# An antibody Fv against a plant peptidyl-prolyl cis-trans isomerase

A histidine in a helical stretch marked this site on the target, a green-plant peptidyl-prolyl cis-trans isomerase. Nothing here was measured: all structures and effects on binding were predicted.

Target sequence: MLWSLLGNFLALCASGYYDGTIFHRNIKGFMIQGGDPTGTGKGGTSIWGKKFNDEIRESLKHNARGVLSMANSGPNTNGSQFFITYGKQPHLNGLYTVFGRVIHGFEVLDLMEKTQTGTGDRPLAEIRINRVTIHANPLAG

Starting Fv: VH: QVQLVQSGAEVKKPGASVKVSCKAFGYTFTDYTIHWVRQAPGQGLEWVGWIKFGSGKTRYAQKFQGRVTMTRDTSISTAYMELSRLRSDDTAVYYCARLDLMKNPNLDSWGQGTMVTVSS VL: DIQMTQSPSSVSASVGDRVTIACQASQYIDEFLNWYQQRPGKAPQLLIYAASKLHSGVPSRFSGSGSGTDFTLTINSLQPEDFATYYCQQSESNPLTFGGGTKLEIK

Co-folded model of the target and the binder:
């Protein structure tokens, strides 16, 4: 159960679920959010077709730039939406599930952060995930 | 756009308990915490604690541990703060305020306040 | 707990004046510092968040600066509605803590 959220994320990546999705919400100095196939901020589901439980670990914190965490609309409402922090966000600790971090490509994160936004913090120039490549799956059998 | 409306003023005797409500109106897409902040007459602002509205998870200031309980009823969008074993120095206006978890952290909406007077 | 120290505790000023209010944190809080305005008999209202960002609807005569431990709220060209009490508040860690307030009075 501890890795169900990571398993969901990797399965969605492998299935092509995130291919062609946008980052619909971008807040400079805070985070960028995506993973919603509808692009509205209200969509997305898990690999199981339903929402699932939080897996919060006290040792996994929003303590740096490039932390990956699952977005939700309340407790145990994880689906497919996720965000990447632009910096330390301690108020999210204990409330959102951290599952990874950026290890390369911080220059791309810098470019994303500088993208101007309109109403609802939506990027004016579209930021899109073209494809996801899985190099090593720690949960693969 | 979010409006917080609190229950009315209360007069209590020492040793009693008080339960203050905070009802949220308006639409929100994001999870949030409701913070309780009190202000004694002529004094500054003092944080009491918060409740994460969706889960009911709480955090209390150490000063209030064992005397405060925060709950919520999601069906009516209402948060509650109950303070027990009241003393005269608990006389204050008790505010609820909202922190949107998916923004830079700040208290962007405040209730009108509930005066709690503790006197013999 | 992070202690927030405001100075001065009160200031007298006239309409049109420029006023600065200082806030110091007892430990490093990055830019996790907010400013609130409280008019007599009213709830506090957010003015500035993340040390320097104006909340929606706040007039541009208000500005905030600082990072780390030392922060400043500046009000340029005071208006009659600005006579109120101002509080800083850190949001870096629980418990959230407020400064003692600065009462801005008409001279």

Binder residues carry HC (heavy chain) or LC (light chain), and unprefixed residues belong to the target. Numbering is sequential along each chain.

In the starting model, CDR-H3 met that histidine, His91, while CDR-H2 lay against Pro75 and Leu95 and the LC faced Lys88 and Pro90. Each step was built on and compared with the reference, the best design up to that point.

## 1. HC Leu101Arg + HC Lys103Ile

Both original CDR-H3 residues hydrogen-bonded to His91 through the backbone, and HC Leu101 also rested on Leu95 and Tyr96. The change seemed to hurt predicted binding and was dropped. The variant could not be placed reliably. A charged arginine probably suited the hydrophobic patch poorly, although the isoleucine may have contributed.

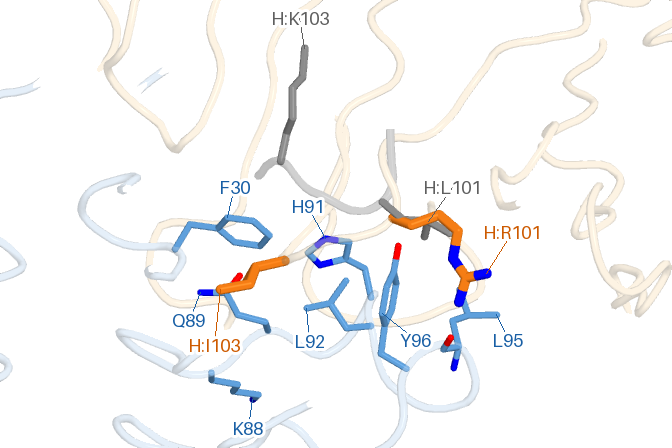
HC Leu101Arg + HC Lys103Ile laid onto the reference pose near His91, Leu95 and Tyr96, with old side chains gray, new ones orange and target residues blue. Dashes in these pictures mark polar contacts in a single prediction; the text follows the consensus of the predictions, so the two can differ.

## 2. HC Asp31Met + HC Pro105Ser

HC Asp31 in CDR-H1 grazed Asn72, Gly74 and Tyr96, while HC Pro105 in CDR-H3 lay against His91. Predicted engagement of the target waned, and the reference stood. No dependable pose emerged. Serine may have loosened a loop that proline had braced against the histidine, but its effect was not separated from methionine's.

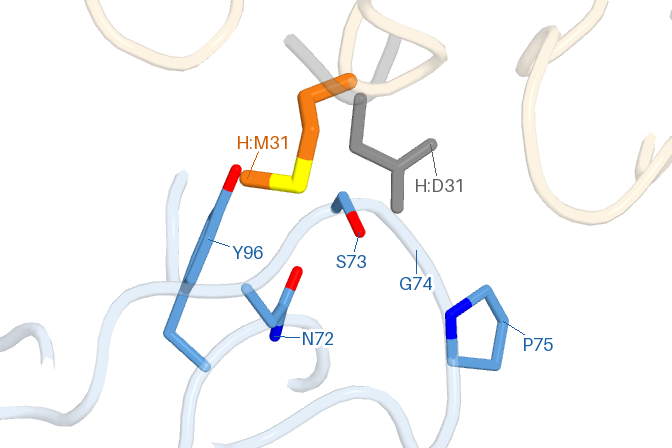
HC Asp31Met with Asn72, Gly74 and Tyr96.

## 3. HC Phe29Ile + LC Phe32Tyr

HC Phe29 in CDR-H1 touched Lys42, and LC Phe32 in CDR-L1 covered Lys88 and Pro90. Compared with the reference, the pair produced looser predicted binding and was discarded. Its placement was uncertain. Either an awkwardly buried tyrosine hydroxyl or the branched isoleucine could have been responsible.

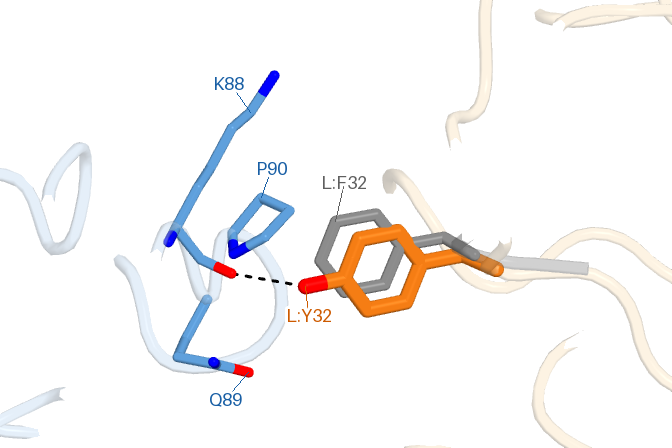
LC Phe32Tyr with Lys88, Gln89 and Pro90.

## 4. HC Asp31Tyr + LC Asp30Arg

HC Asp31 only brushed the target, whereas LC Asp30 in CDR-L1 formed a salt bridge with Lys88. With these substitutions, the binder was predicted to hold the target less firmly, so neither was kept. The model gave no trustworthy contacts. Replacing the lysine's acidic partner with another positive charge was a likely cost, possibly compounded by tyrosine's bulk.

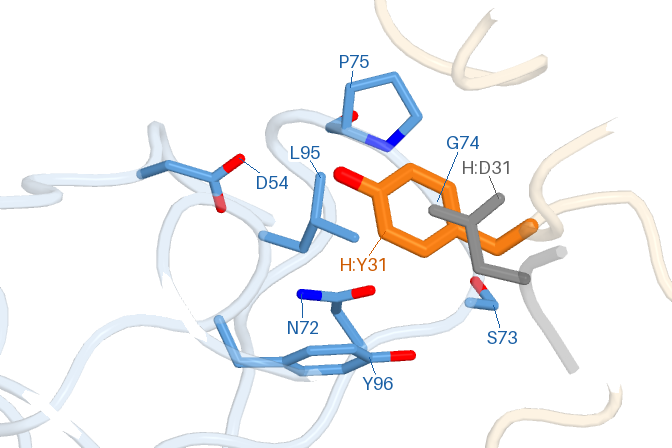
HC Asp31Tyr laid onto the reference pose near Asn72, Gly74 and Tyr96.

## 5. HC Lys52His + LC Asn94Phe

HC Lys52 in CDR-H2 leaned on Leu95, while LC Asn94 in CDR-L3 had no consistent target contact. The change seemed to help predicted binding, and the variant became the reference.

HC His52 stayed on Leu95, and LC Phe94 reached His91. The pose shifted, bringing HC Leu99 and HC Leu101 against His91 and letting HC Asp31 hydrogen-bond to Tyr96. In exchange, HC Leu101 left Tyr96, and HC Met102 lost its backbone hydrogen bond to Arg25 and its contact with Phe83. Fuller nonpolar enclosure of His91 plausibly outweighed those losses, though neither substitution was tested alone.

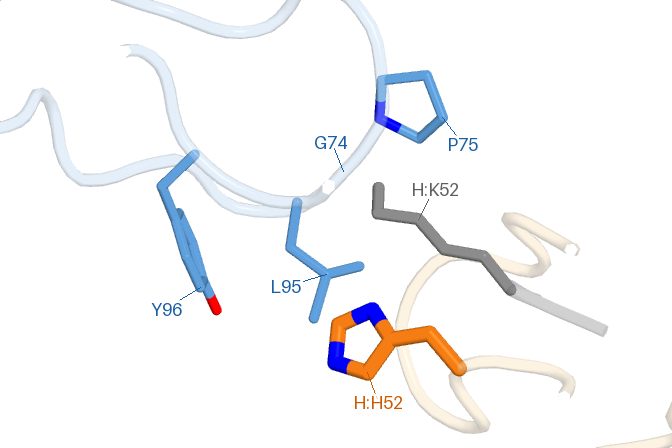
HC Lys52His with Pro75, Leu95 and Tyr96.

## 6. HC Phe53Met + HC Lys103Gly

HC Phe53 in CDR-H2 made no lasting contact with the target, and HC Lys103 had its backbone hydrogen bond to His91. Modelled engagement waned sharply, and the pair was rejected. No convincing pose was found. Glycine could in principle have kept a backbone bond, but its flexibility may have unsettled CDR-H3, adding to any cost from methionine.

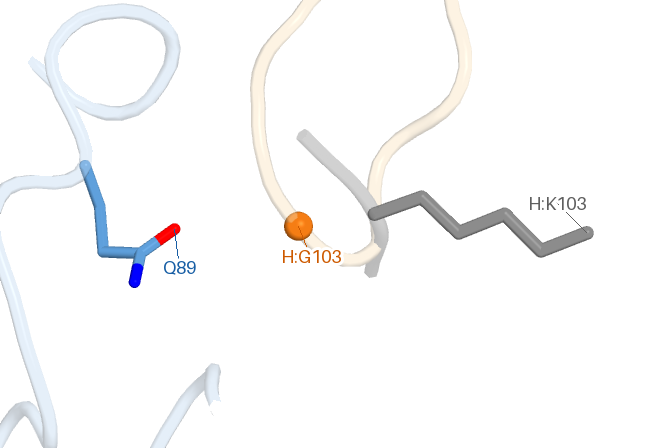
HC Lys103Gly laid onto the reference pose near Gln89.

## 7. HC Phe53Met + HC Asn106Lys

Neither HC Phe53 nor HC Asn106 in CDR-H3 touched the target consistently. Set against the reference, the pair gave looser computed binding and was not retained. The new side chains also found no steady partner, and the hydrogen bond from HC Asp31 to Tyr96 disappeared, suggesting an indirect effect on loop shape. HC Phe53Met was shared with step 6, which cast suspicion on it without isolating it.

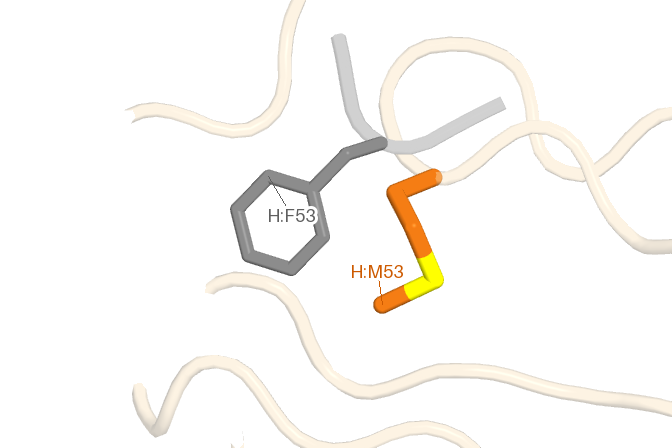
HC Phe53Met, with no target residue near enough to draw.

## 8. HC Ser55Gly + LC Glu92Asp

HC Ser55 in CDR-H2 sat against Gly74 and Pro75, while LC Glu92 in CDR-L3 both packed against Lys88 and formed a salt bridge with it. With this pair, the binder held the target more firmly in the model, and both substitutions were carried forward.

HC Gly55 only skimmed Ser73, Gly74 and Pro75, and LC Asp92 kept the salt bridge without the packing. Those lighter contacts did not explain the gain. Glycine may have eased the CDR-H2 turn, or the shorter acid may have paired with less loss of freedom.

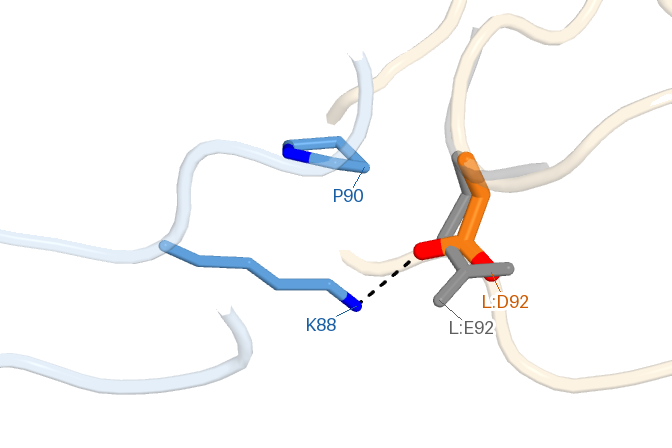
LC Glu92Asp with Lys88 and Pro90.

## 9. HC His52Trp + HC Pro105Thr

HC His52 rested on Leu95 and HC Pro105 on His91. The change seemed to hurt predicted binding badly, leaving the reference in place. The complex had no reliable arrangement. Tryptophan may have crowded Leu95, and, as in step 2, removing proline may have weakened the support for His91.

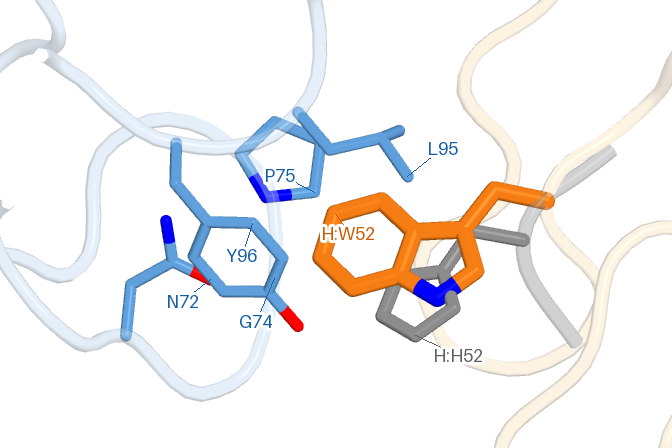
HC His52Trp with Asn72, Pro75 and Leu95.

## 10. HC His52Tyr + LC Asp92Glu

HC His52 contacted Leu95, and LC Asp92 paired with Lys88. Computed engagement waned, and the variant was set aside.

HC Tyr52 touched both Pro75 and Leu95, while LC Glu92 regained packing on Lys88 and kept the salt bridge. The pose moved: HC Met102 met Arg25, but HC Lys57 lost its salt bridge to target Asp54 and its packing on Pro75 and Leu95. The larger ring may have displaced that neighbor, although restoring glutamate could also have undone some of step 8's gain.

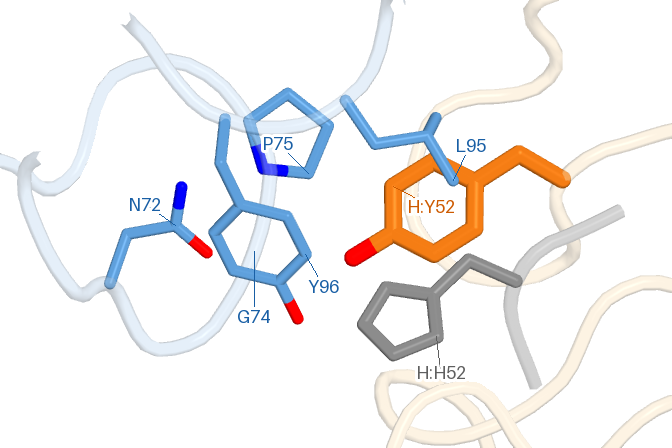
HC His52Tyr with Gly74, Pro75 and Leu95.

## 11. HC Gly54Asp

HC Gly54 in CDR-H2 had no stable target contact. Relative to the reference, this single substitution produced far looser predicted binding and was dropped. The variant's position could not be established. The loop probably needed glycine's backbone freedom or lacked room for a charged side chain.

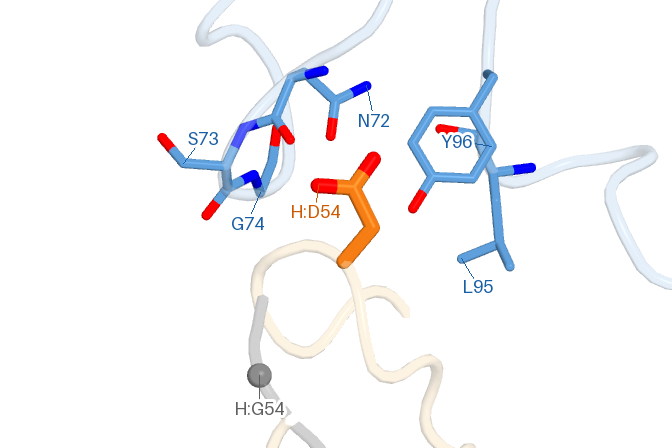
HC Gly54Asp laid onto the reference pose near Asn72, Ser73 and Gly74.

## 12. HC Met102Pro + LC Asp92Glu

HC Met102 in CDR-H3 lay on the strand residues Ile27 and Phe30, and LC Asp92 bridged to Lys88. With these substitutions, the binder was expected to hold the target much less firmly, and the reference remained. No credible pose resulted. Because glutamate had been compatible with a defined pose before, proline was the likelier culprit, perhaps by distorting CDR-H3 and shortening its reach.

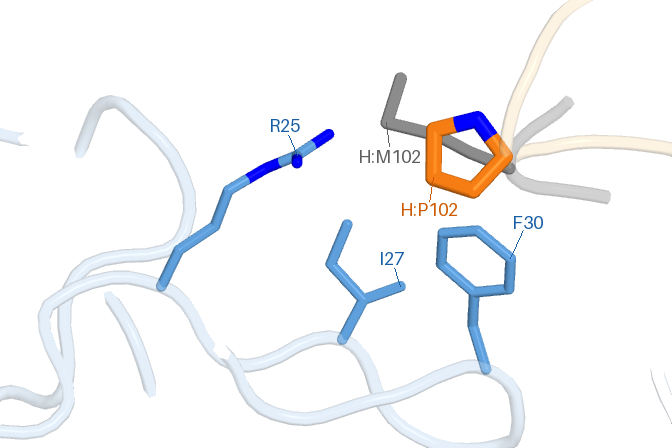
HC Met102Pro laid onto the reference pose near Arg25, Ile27 and Phe30.

## 13. HC Lys57Gln + HC Met102Lys

HC Lys57 in CDR-H2 formed a salt bridge with target Asp54, hydrogen-bonded to the Gly94 backbone and lay along Pro75, Gly94 and Leu95. HC Met102 touched Ile27 and Phe30. The change seemed to help predicted binding and gave the new reference.

HC Gln57 settled against Gly74, Pro75 and Leu95 without lysine's polar bonds. HC Lys102 kept methionine's partners, presumably through its aliphatic stem. Glutamine may have fitted the loop surface better, but the contacts did not reveal which substitution mattered.

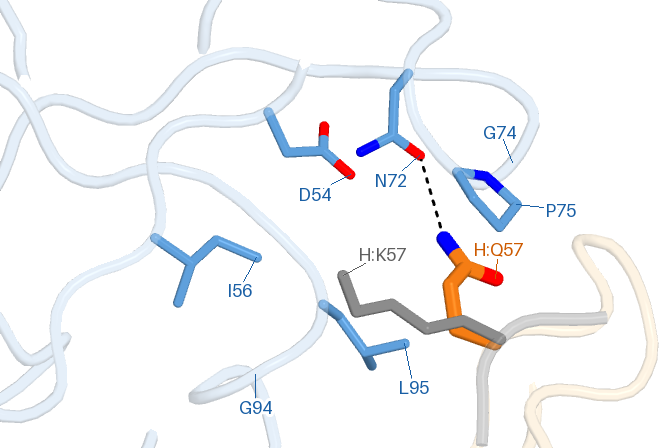
HC Lys57Gln with target Asp54, Gly74, Pro75, Gly94 and Leu95.

## 14. HC Phe29Asp

HC Phe29, which had initially touched Lys42, no longer made a steady target contact. Predicted engagement intensified, and the substitution was kept. HC Asp29 had no regular partner either, so direct contacts did not explain the improvement. Longer-range electrostatics or a small adjustment of CDR-H1 were possibilities.

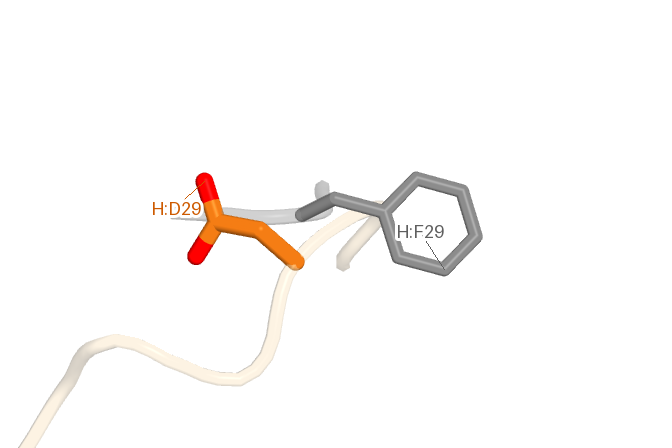
HC Phe29Asp, with no target residue close enough to show.

## The resulting design and the target's preferences

The step 14 variant was the best overall, with far better predicted binding than the start. It carried HC Phe29Asp + HC Lys52His + HC Ser55Gly + HC Lys57Gln + HC Met102Lys + LC Glu92Asp + LC Asn94Phe.

Final Fv: VH: QVQLVQSGAEVKKPGASVKVSCKAFGYTDTDYTIHWVRQAPGQGLEWVGWIHFGGGQTRYAQKFQGRVTMTRDTSISTAYMELSRLRSDDTAVYYCARLDLKKNPNLDSWGQGTMVTVSS VL: DIQMTQSPSSVSASVGDRVTIACQASQYIDEFLNWYQQRPGKAPQLLIYAASKLHSGVPSRFSGSGSGTDFTLTINSLQPEDFATYYCQQSDSFPLTFGGGTKLEIK

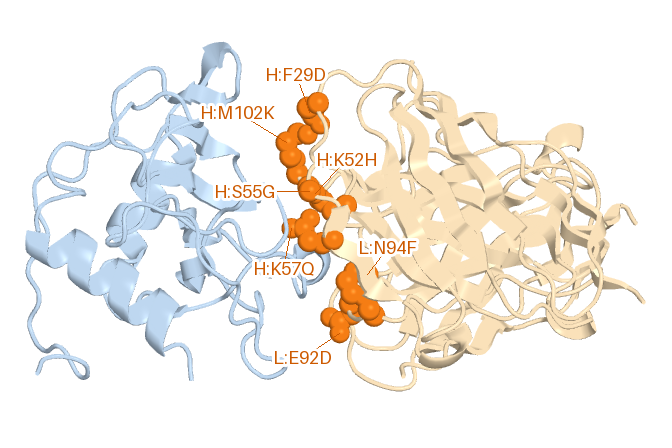
The whole final complex, with the target pale blue, the binder pale orange and side chains that differ from the start as orange spheres.

The predictions favored a nonpolar enclosure for His91. In the confidently modelled final interface, HC Leu99, HC Leu101, HC Pro105 and LC Phe94 provided it, with backbone hydrogen bonds from HC Leu101 and HC Lys103. Lys88 was matched by the acids LC Asp30 and LC Asp92, beside the aromatic LC Phe32, which also covered Pro90.

Leu95 was met by HC Trp50, HC Leu101, the compact ring of HC His52 and the neutral HC Gln57, which also hydrogen-bonded to Asn72. A long side chain at HC 102 suited Ile27 and Phe30, and the acidic HC Asp31 paired with Arg25.

The clearest thing to avoid was aspartate in place of HC Gly54. On the weaker evidence of paired substitutions, the predictions also disfavored arginine at HC 101 or LC 30, larger rings at HC 52, proline at HC 102, and the replacements tried for HC Asp31, HC Phe53, HC Lys103, HC Pro105 and LC Phe32.